# Designing a minibinder against a bacterial core-binding (CB) domain-containing protein

Target sequence: MSKPKLLDQMRDAIRVRHYSMRTEEAYVYWIKRFIFYHEKRHPLHMGEQEVSKFLSHLAVEGKVSASTQNQALSALLFLYQEVLKQELNWINNVKRAKKPSHSPLGH

Starting binder: MTPEQLKRARKFADSAIKGAEENLEKAREALEIVRSKPVSPEARERLASRARFAYAQTRIILLVFEDLDDPKLRELETVTKPELEEIVRELNSQ

In silico complex, binder last:
Amino acid sequence: MSKPKLLDQMRDAIRVRHYSMRTEEAYVYWIKRFIFYHEKRHPLHMGEQEVSKFLSHLAVEGKVSASTQNQALSALLFLYQEVLKQELNWINNVKRAKKPSHSPLGH
Amino acid sequence: MTPEQLKRARKFADSAIKGAEENLEKAREALEIVRSKPVSPEARERLASRARFAYAQTRIILLVFEDLDDPKLRELETVTKPELEEIVRELNSQ
């Protein structure tokens, strides 16, 4: 049968955990913003770098409050950990923590 | 970065750091629970997931604000992140 759309999966995961409707609306908003920022790439093909780029953009160029920006961070962590079941830190997929001293943003 | 952009970035960093400190405490609580009594495999996974969330959050904060000179960000990198690594390692193992 057809797979549920990502946003429907997101809403289902939020509702199962009995989060508020306000939280559900906020999380869905941030997921859409994140996907649009990365030219409609599917989140399964994005990871820590794409998340950090989006949040850096909000921190520098966005005109939203600090608490709202933290809401975006929470929404993205929820998406990857609870909806996609994928760890952002790569612990499950990489045995060693990598530590490139700098230049993680492509500079 | 303009002065206004720097001001917004610093406010975001301050708020994000507070969230990471709160989740570090939740990760410490998860470890204490697992150390103090047997828990079901499902409960253990939920507690480990809490610690992994805190670790992922801390890593993302450090990436987002890597160019910001802030004593609390340095503490996140040198103290908080290594502590979370140890907590996650212990909770992921049996």

All structures and outcomes here were computed, and none was tested by experiment.

## Design 1

Ala9Val altered a helix 1 residue that grazed target Ala59, and Val88Tyr a helix 3 residue resting on target Ile91. The design ranked higher and became the incumbent.

Val9 packed against target Ala59 and Val60, while Tyr88 only brushed target Glu87 and binder Ser49 lost its hydrogen bond to target Gln81. Better filling of the nonpolar patch by valine was the likelier benefit, though neither edit was tested alone.

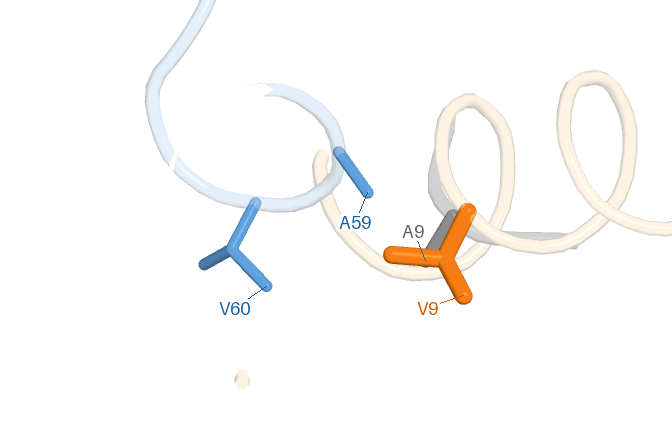
Ala9Val beside target Ala59 and Val60, with the old side chain gray, the new one orange and target residues blue. Only one of the repeated predictions is pictured each time, with dashes for its possible hydrogen bonds; only those that persist from model to model count as bonds in the text.

## Design 2

Arg52Trp, Ala56Ser and Arg59Gly fell in helix 2, and Glu85Trp in helix 3. Arg52 had made a backbone hydrogen bond with target Gln81, and Arg59 a salt bridge with target Glu48; the others had only glancing contacts. The modelled interface deteriorated.

The binder shifted, with Trp52 against target Glu87 and Trp90, Ser56 still marginal and Trp85 without a partner. Glycine removed the salt bridge and may also have loosened the helix.

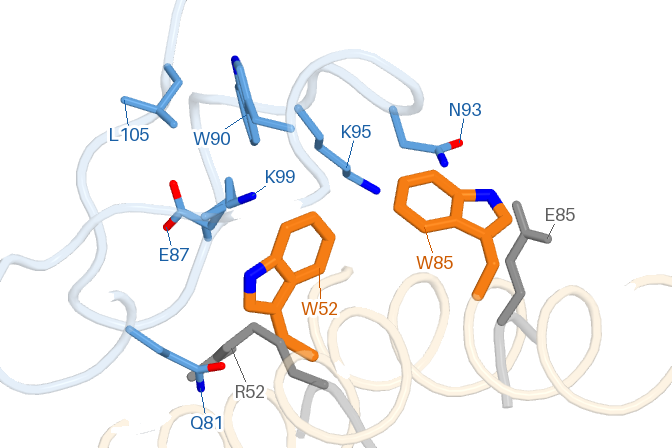
Arg52Trp and Glu85Trp, with target Gln81, Glu87, Trp90 and Leu105.

## Design 3

Arg52Thr and Arg59Gln replaced the same arginines. Leu63Tyr enlarged a helix 2 residue lying against target Glu48 and Ser52, and Arg89Leu changed an unengaged helix 3 position. The design ranked far lower.

No reliable binding mode emerged. Removing positive charge near target Glu48 may have contributed, but there were no contacts to judge by.

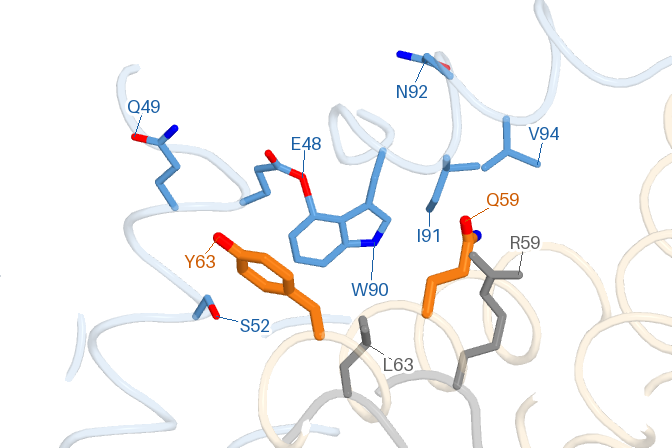
Arg59Gln and Leu63Tyr near target Glu48, Ser52 and Trp90.

## Design 4

Arg52Asn and Glu85Thr came with Gln57Met and Ile60Arg in helix 2. Gln57 had packed against target Leu77, and Ile60 against target Glu48, Val51, Leu73 and Leu88. Predicted binding was much weaker.

The binder could not be placed with confidence. I suspect Arg60, since a long, charged side chain is poorly suited to a mostly hydrophobic site.

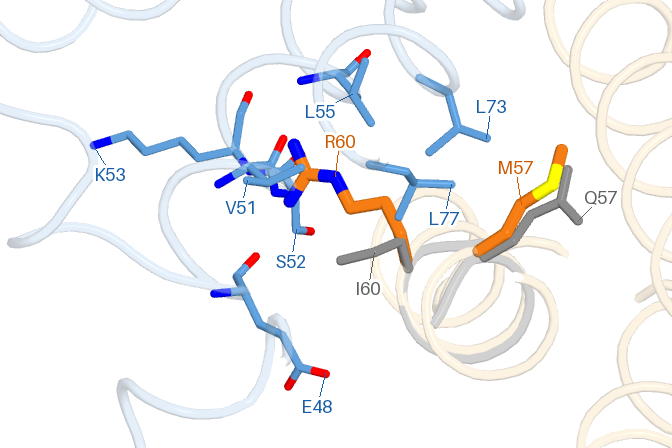
Ile60Arg and Gln57Met laid onto the incumbent's pose, near target Val51, Leu73 and Leu77.

## Design 5

Ser15Asn changed a helix 1 residue packed against target Ala66, and Ala56Arg one that skimmed target Leu77 and Gln81. Glu77Lys and Glu85Lys reversed helix 3 charges with little or no target contact. The result was inferior by the score.

Arg56 reached target Leu77 and binder Lys11 met target Ala66, but neither new lysine engaged. Asn15 made only light contacts, and binder Arg8 lost its hydrogen bond to the backbone of target Val60. Helix 1 may have sat less well.

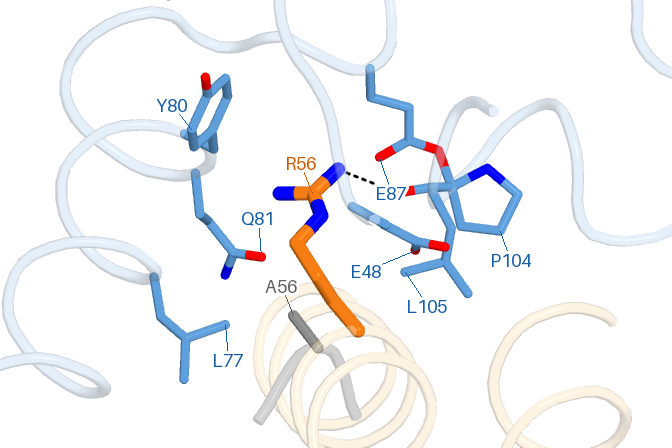
Ala56Arg near target Leu77, Tyr80 and Gln81.

## Design 6

Gln5Arg replaced a helix 1 residue just touching target Ala59 and Val60, while Arg59Ile replaced the partner of target Glu48. The modelled interface deteriorated sharply.

Arg5 remained peripheral and Ile59 made no lasting contact. Isoleucine can neither pair with nor hydrogen-bond to a carboxylate, which probably mattered most.

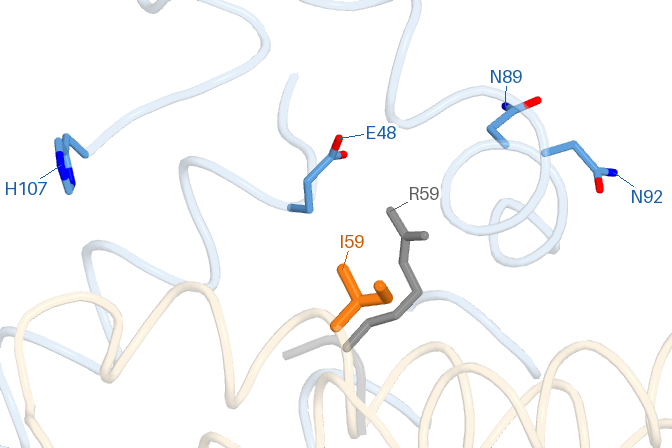
Arg59Ile near target Glu48 and Asn89.

## Design 7

Ser49His and Phe53Ile, in helix 2, joined Arg59Gln and Glu85Ala. Ser49 had been unengaged, whereas Phe53 had packed against target Leu77 and made a backbone hydrogen bond with target Gln81. This design fell far below the incumbent.

In a shifted pose, His49 hydrogen-bonded to target Glu82, but Ile53 lay only against target Gln81, Gln59 scarcely reached target Glu48, and binder Arg8 lost its backbone partner. Several small losses seemed to outweigh the new bond.

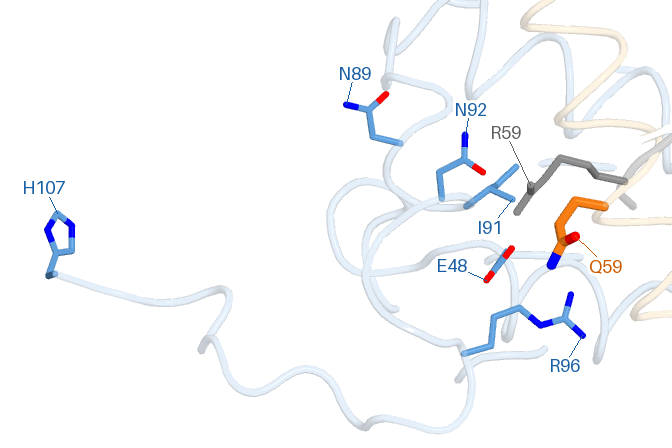
Arg59Gln near target Glu48, Asn89 and Ile91.

## Design 8

Phe12Trp enlarged a helix 1 residue resting on target Ala59, Gln69 and Asn70. Leu63Arg changed the contact with target Glu48 and Ser52, while Ser49Lys and the loop edit Pro38Lys altered unengaged positions. The design was predicted to bind more tightly, and all these edits were carried forward.

Trp12 extended to target Leu55 and Ala66 and hydrogen-bonded to target Asn70. Lys49 formed a salt bridge with target Glu82, despite the like charges of target Arg17 and Lys85 nearby. Arg63 lay against target Ser52, and Lys38 stayed free. Either the broader packing or the new ion pair could have helped.

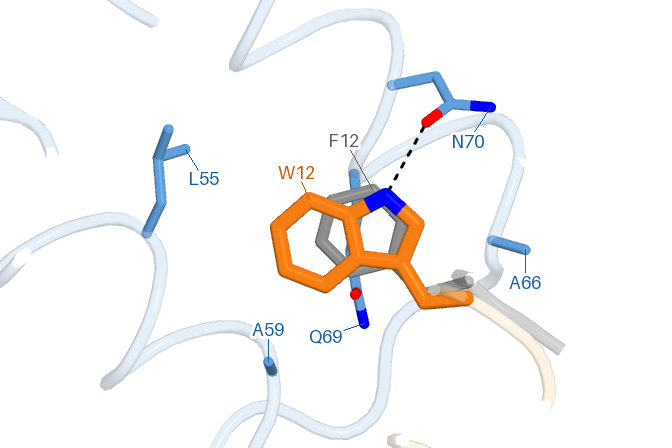
Phe12Trp among target Leu55, Ala59, Ala66, Gln69 and Asn70.

## Design 9

Lys49Arg exchanged the partner of target Glu82, and Tyr55Phe removed the hydroxyl from a helix 2 residue packed against target Trp90. The ranking was essentially unchanged, so the incumbent stayed.

Arg49 kept the salt bridge, suggesting that either cation would serve. Phe55 disengaged and binder Ile60 left target Leu88, at little apparent net cost.

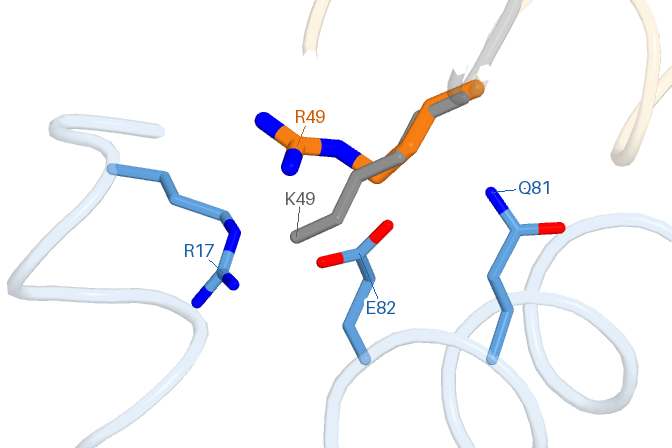
Lys49Arg beside target Arg17, Gln81 and Glu82.

## Design 10

Arg8Tyr replaced the helix 1 residue hydrogen-bonded to the backbone of target Val60, and Glu66Asn changed a loop residue with no steady contact. The design was predicted to bind much more weakly.

The pose moved, Tyr8 merely brushed target Ala59, and Asn66 remained free. A rigid ring probably could not reach the backbone as flexible arginine had.

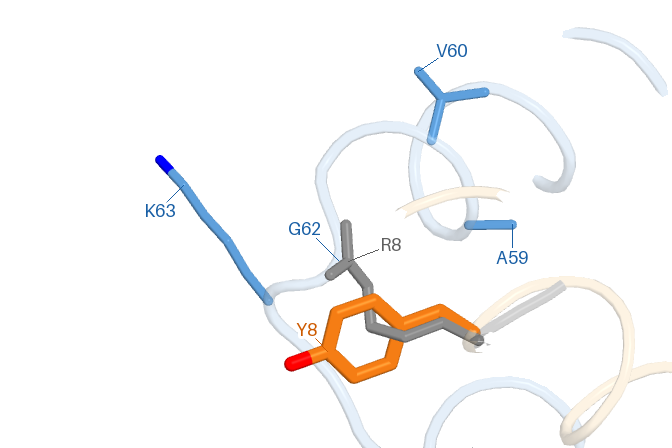
Arg8Tyr near target Ala59, Val60, Gly62 and Lys63.

## Design 11

Ala16Glu put a charge on helix 1 where alanine had grazed target Asn70. Val64Gly removed a helix 2 side chain packed against target Ser52 and Leu55. By the score, this was greatly inferior.

The prediction settled on no trustworthy pose. Glycine may have left a cavity, or glutamate may have crowded a close approach.

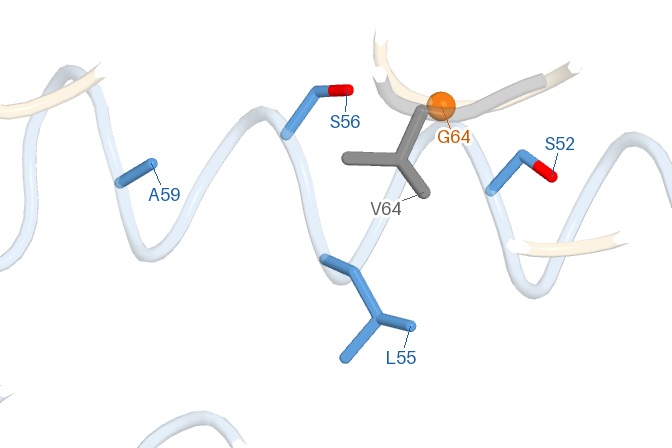
Val64Gly facing target Ser52, Leu55 and Ser56.

## Design 12

Trp12Gln replaced the ring spanning the target patch around Ala59, and Arg52Lys a residue now packed against target Gln81 and Glu87. The design ranked lower.

As the binder shifted, Gln12 hydrogen-bonded to the backbone of target Val64, Lys52 paired with target Glu87, and binder Ser15 gained a bond to target Asn70. However, packing against target Leu55, Gln69 and Leu88 disappeared. The added polar contacts apparently did not compensate.

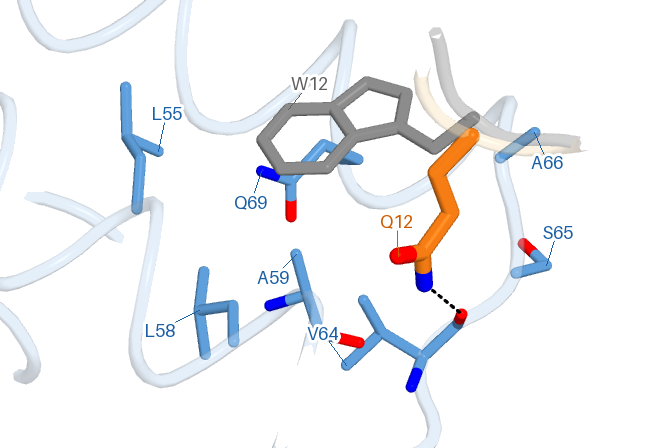
Trp12Gln among target Leu55, Ala59, Val64 and Ala66.

## Design 13

Val9Trp enlarged the residue against target Ala59 and Val60, and Val64Asp charged the one against target Ser52 and Leu55. The modelled interface became far poorer.

No dependable complex was found. Tryptophan may have been too bulky, and burying aspartate against leucine would be costly.

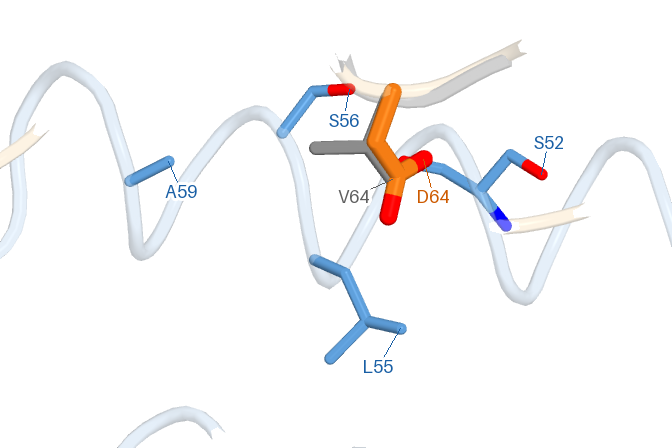
Val64Asp laid onto the incumbent's pose, facing target Ser52, Leu55 and Ser56.

## Design 14

Trp12Leu shrank the residue covering target Leu55, Ala59, Ala66 and Gln69. Arg59His replaced one that paired with target Glu48 and packed against target Trp90. Predicted binding was much tighter, making this the new incumbent.

Leu12 retained target Ala59, Ala66 and Gln69, while His59 packed against and hydrogen-bonded to target Glu48. Binder Ile61 reached target Leu73, and binder Val64 gained a backbone hydrogen bond with target Ser56, although some packing elsewhere was lost. Smaller side chains may have let helix 2 seat better; the two contributions could not be separated.

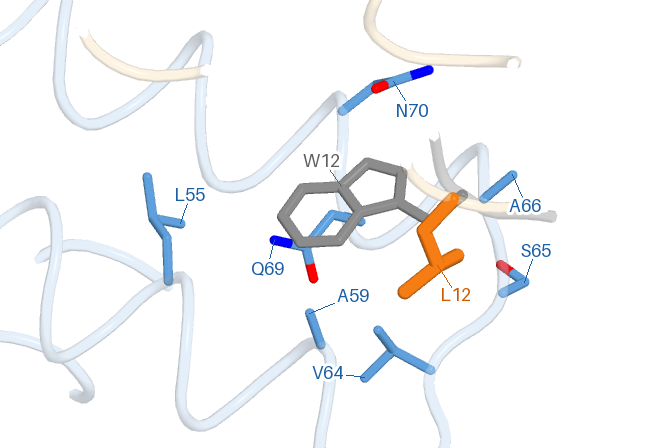
Trp12Leu among target Leu55, Ala59, Ala66 and Gln69.

## Design 15

Arg52Val, Tyr55Val, Ala56Tyr and Ile61Val all lay in helix 2. Arg52 had contacted target Gln81 and the backbone of target Gln86, and Ile61 target Leu73; Tyr55 and Ala56 had skimmed target Trp90 and Ile91. The ranking dropped steeply.

Val52, Val55 and Tyr56 all packed against target Leu88, with Tyr56 also reaching target Leu77, Trp90 and Ile91. Yet Val61 hardly met target Leu73, and the bonds from binder positions 52 and 53 vanished. The new packing seemingly displaced more useful contacts.

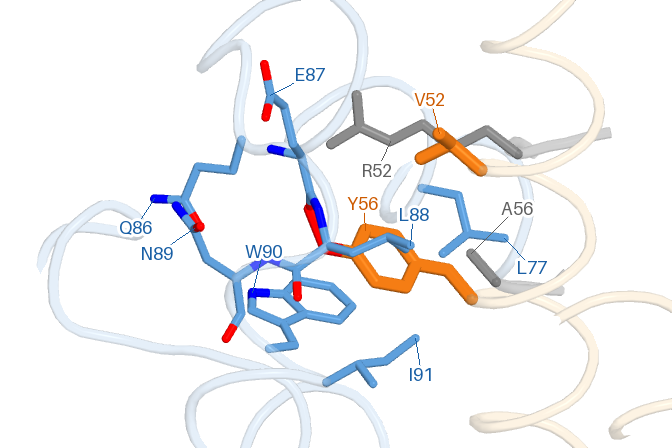
Ala56Tyr and Arg52Val near target Leu77, Leu88, Trp90 and Ile91.

## Design 16

Met1Ile and Gln5Arg changed N-terminal residues that respectively packed against and grazed target Val60. Arg52Glu reversed the charge beside target Gln81, and Arg63Asp that of a residue now salt-bridged to target Glu48. The design ranked far lower.

Its placement was unreliable. Repulsion from target Glu48 and Glu87 was a plausible cause.

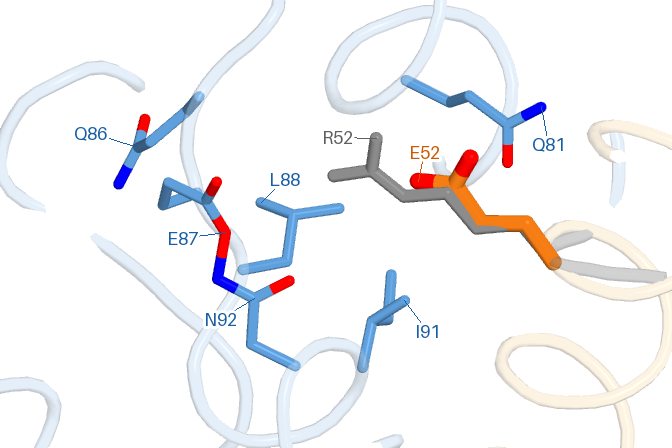
Arg52Glu laid onto the incumbent's pose, near target Gln81, Gln86 and Glu87.

## Design 17

Leu12Trp restored the large ring against target Ala59, Ala66 and Gln69, and Phe53Arg replaced the ring against target Leu77 and Gln81. Much weaker binding was predicted.

Trp12 regained its earlier contacts, and Arg53 kept its neighbours while pairing with target Glu82. But the pose shifted, and the contacts of binder Ile61 with target Leu73 and binder Val64 with target Ser56 were lost. Both had arrived with Design 14, hinting that the seating of helix 2 mattered more than added contacts.

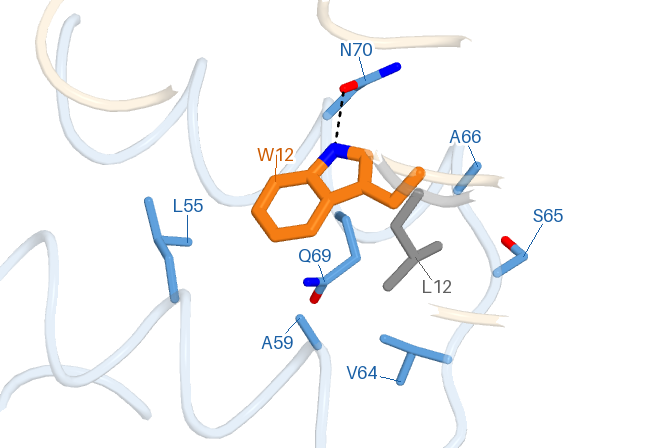
Leu12Trp among target Leu55, Ala59, Ala66 and Asn70.

## What the target wants

Design 14 was the best overall, ranking far above the start with a confidently predicted interface. It carried Ala9Val, Phe12Leu, Pro38Lys, Ser49Lys, Arg59His, Leu63Arg and Val88Tyr.

Final binder: MTPEQLKRVRKLADSAIKGAEENLEKAREALEIVRSKKVSPEARERLAKRARFAYAQTHIILRVFEDLDDPKLRELETVTKPELEEIYRELNSQ

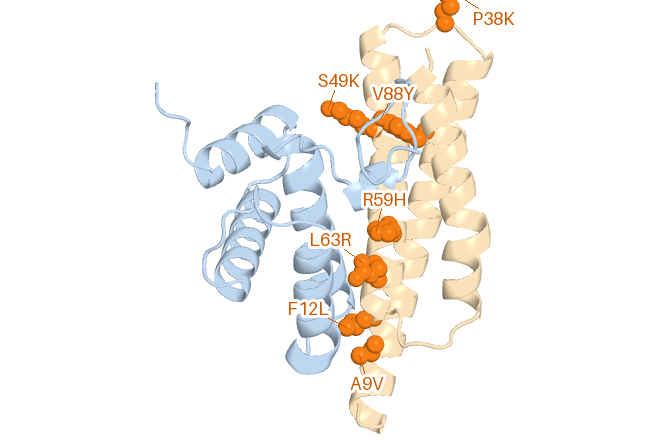
The final complex, with the target pale blue, the binder pale orange and side chains differing from the start as orange spheres.

Edits always came in groups, so individual preferences remain inferences. The predictions favored a hydrophobic centre on binder helix 2: Phe53 against target Leu77, Ile60 and Ile61 against target Leu73, and Val64 against target Leu55. On helix 1, they favored modest nonpolar side chains, with Val9 against target Val60 and Leu12 against target Ala59 and Ala66, flanked by Arg8 and Ser15.

At the edges, they favored lysine or arginine at binder position 49 for target Glu82, His59 and Arg63 for target Glu48, and Arg52 beside target Gln81. They disfavored charge at binder positions 53, 60 and 64, acids at 52 and 63, glycine in helix 2, and extra contacts gained at the expense of the central packing.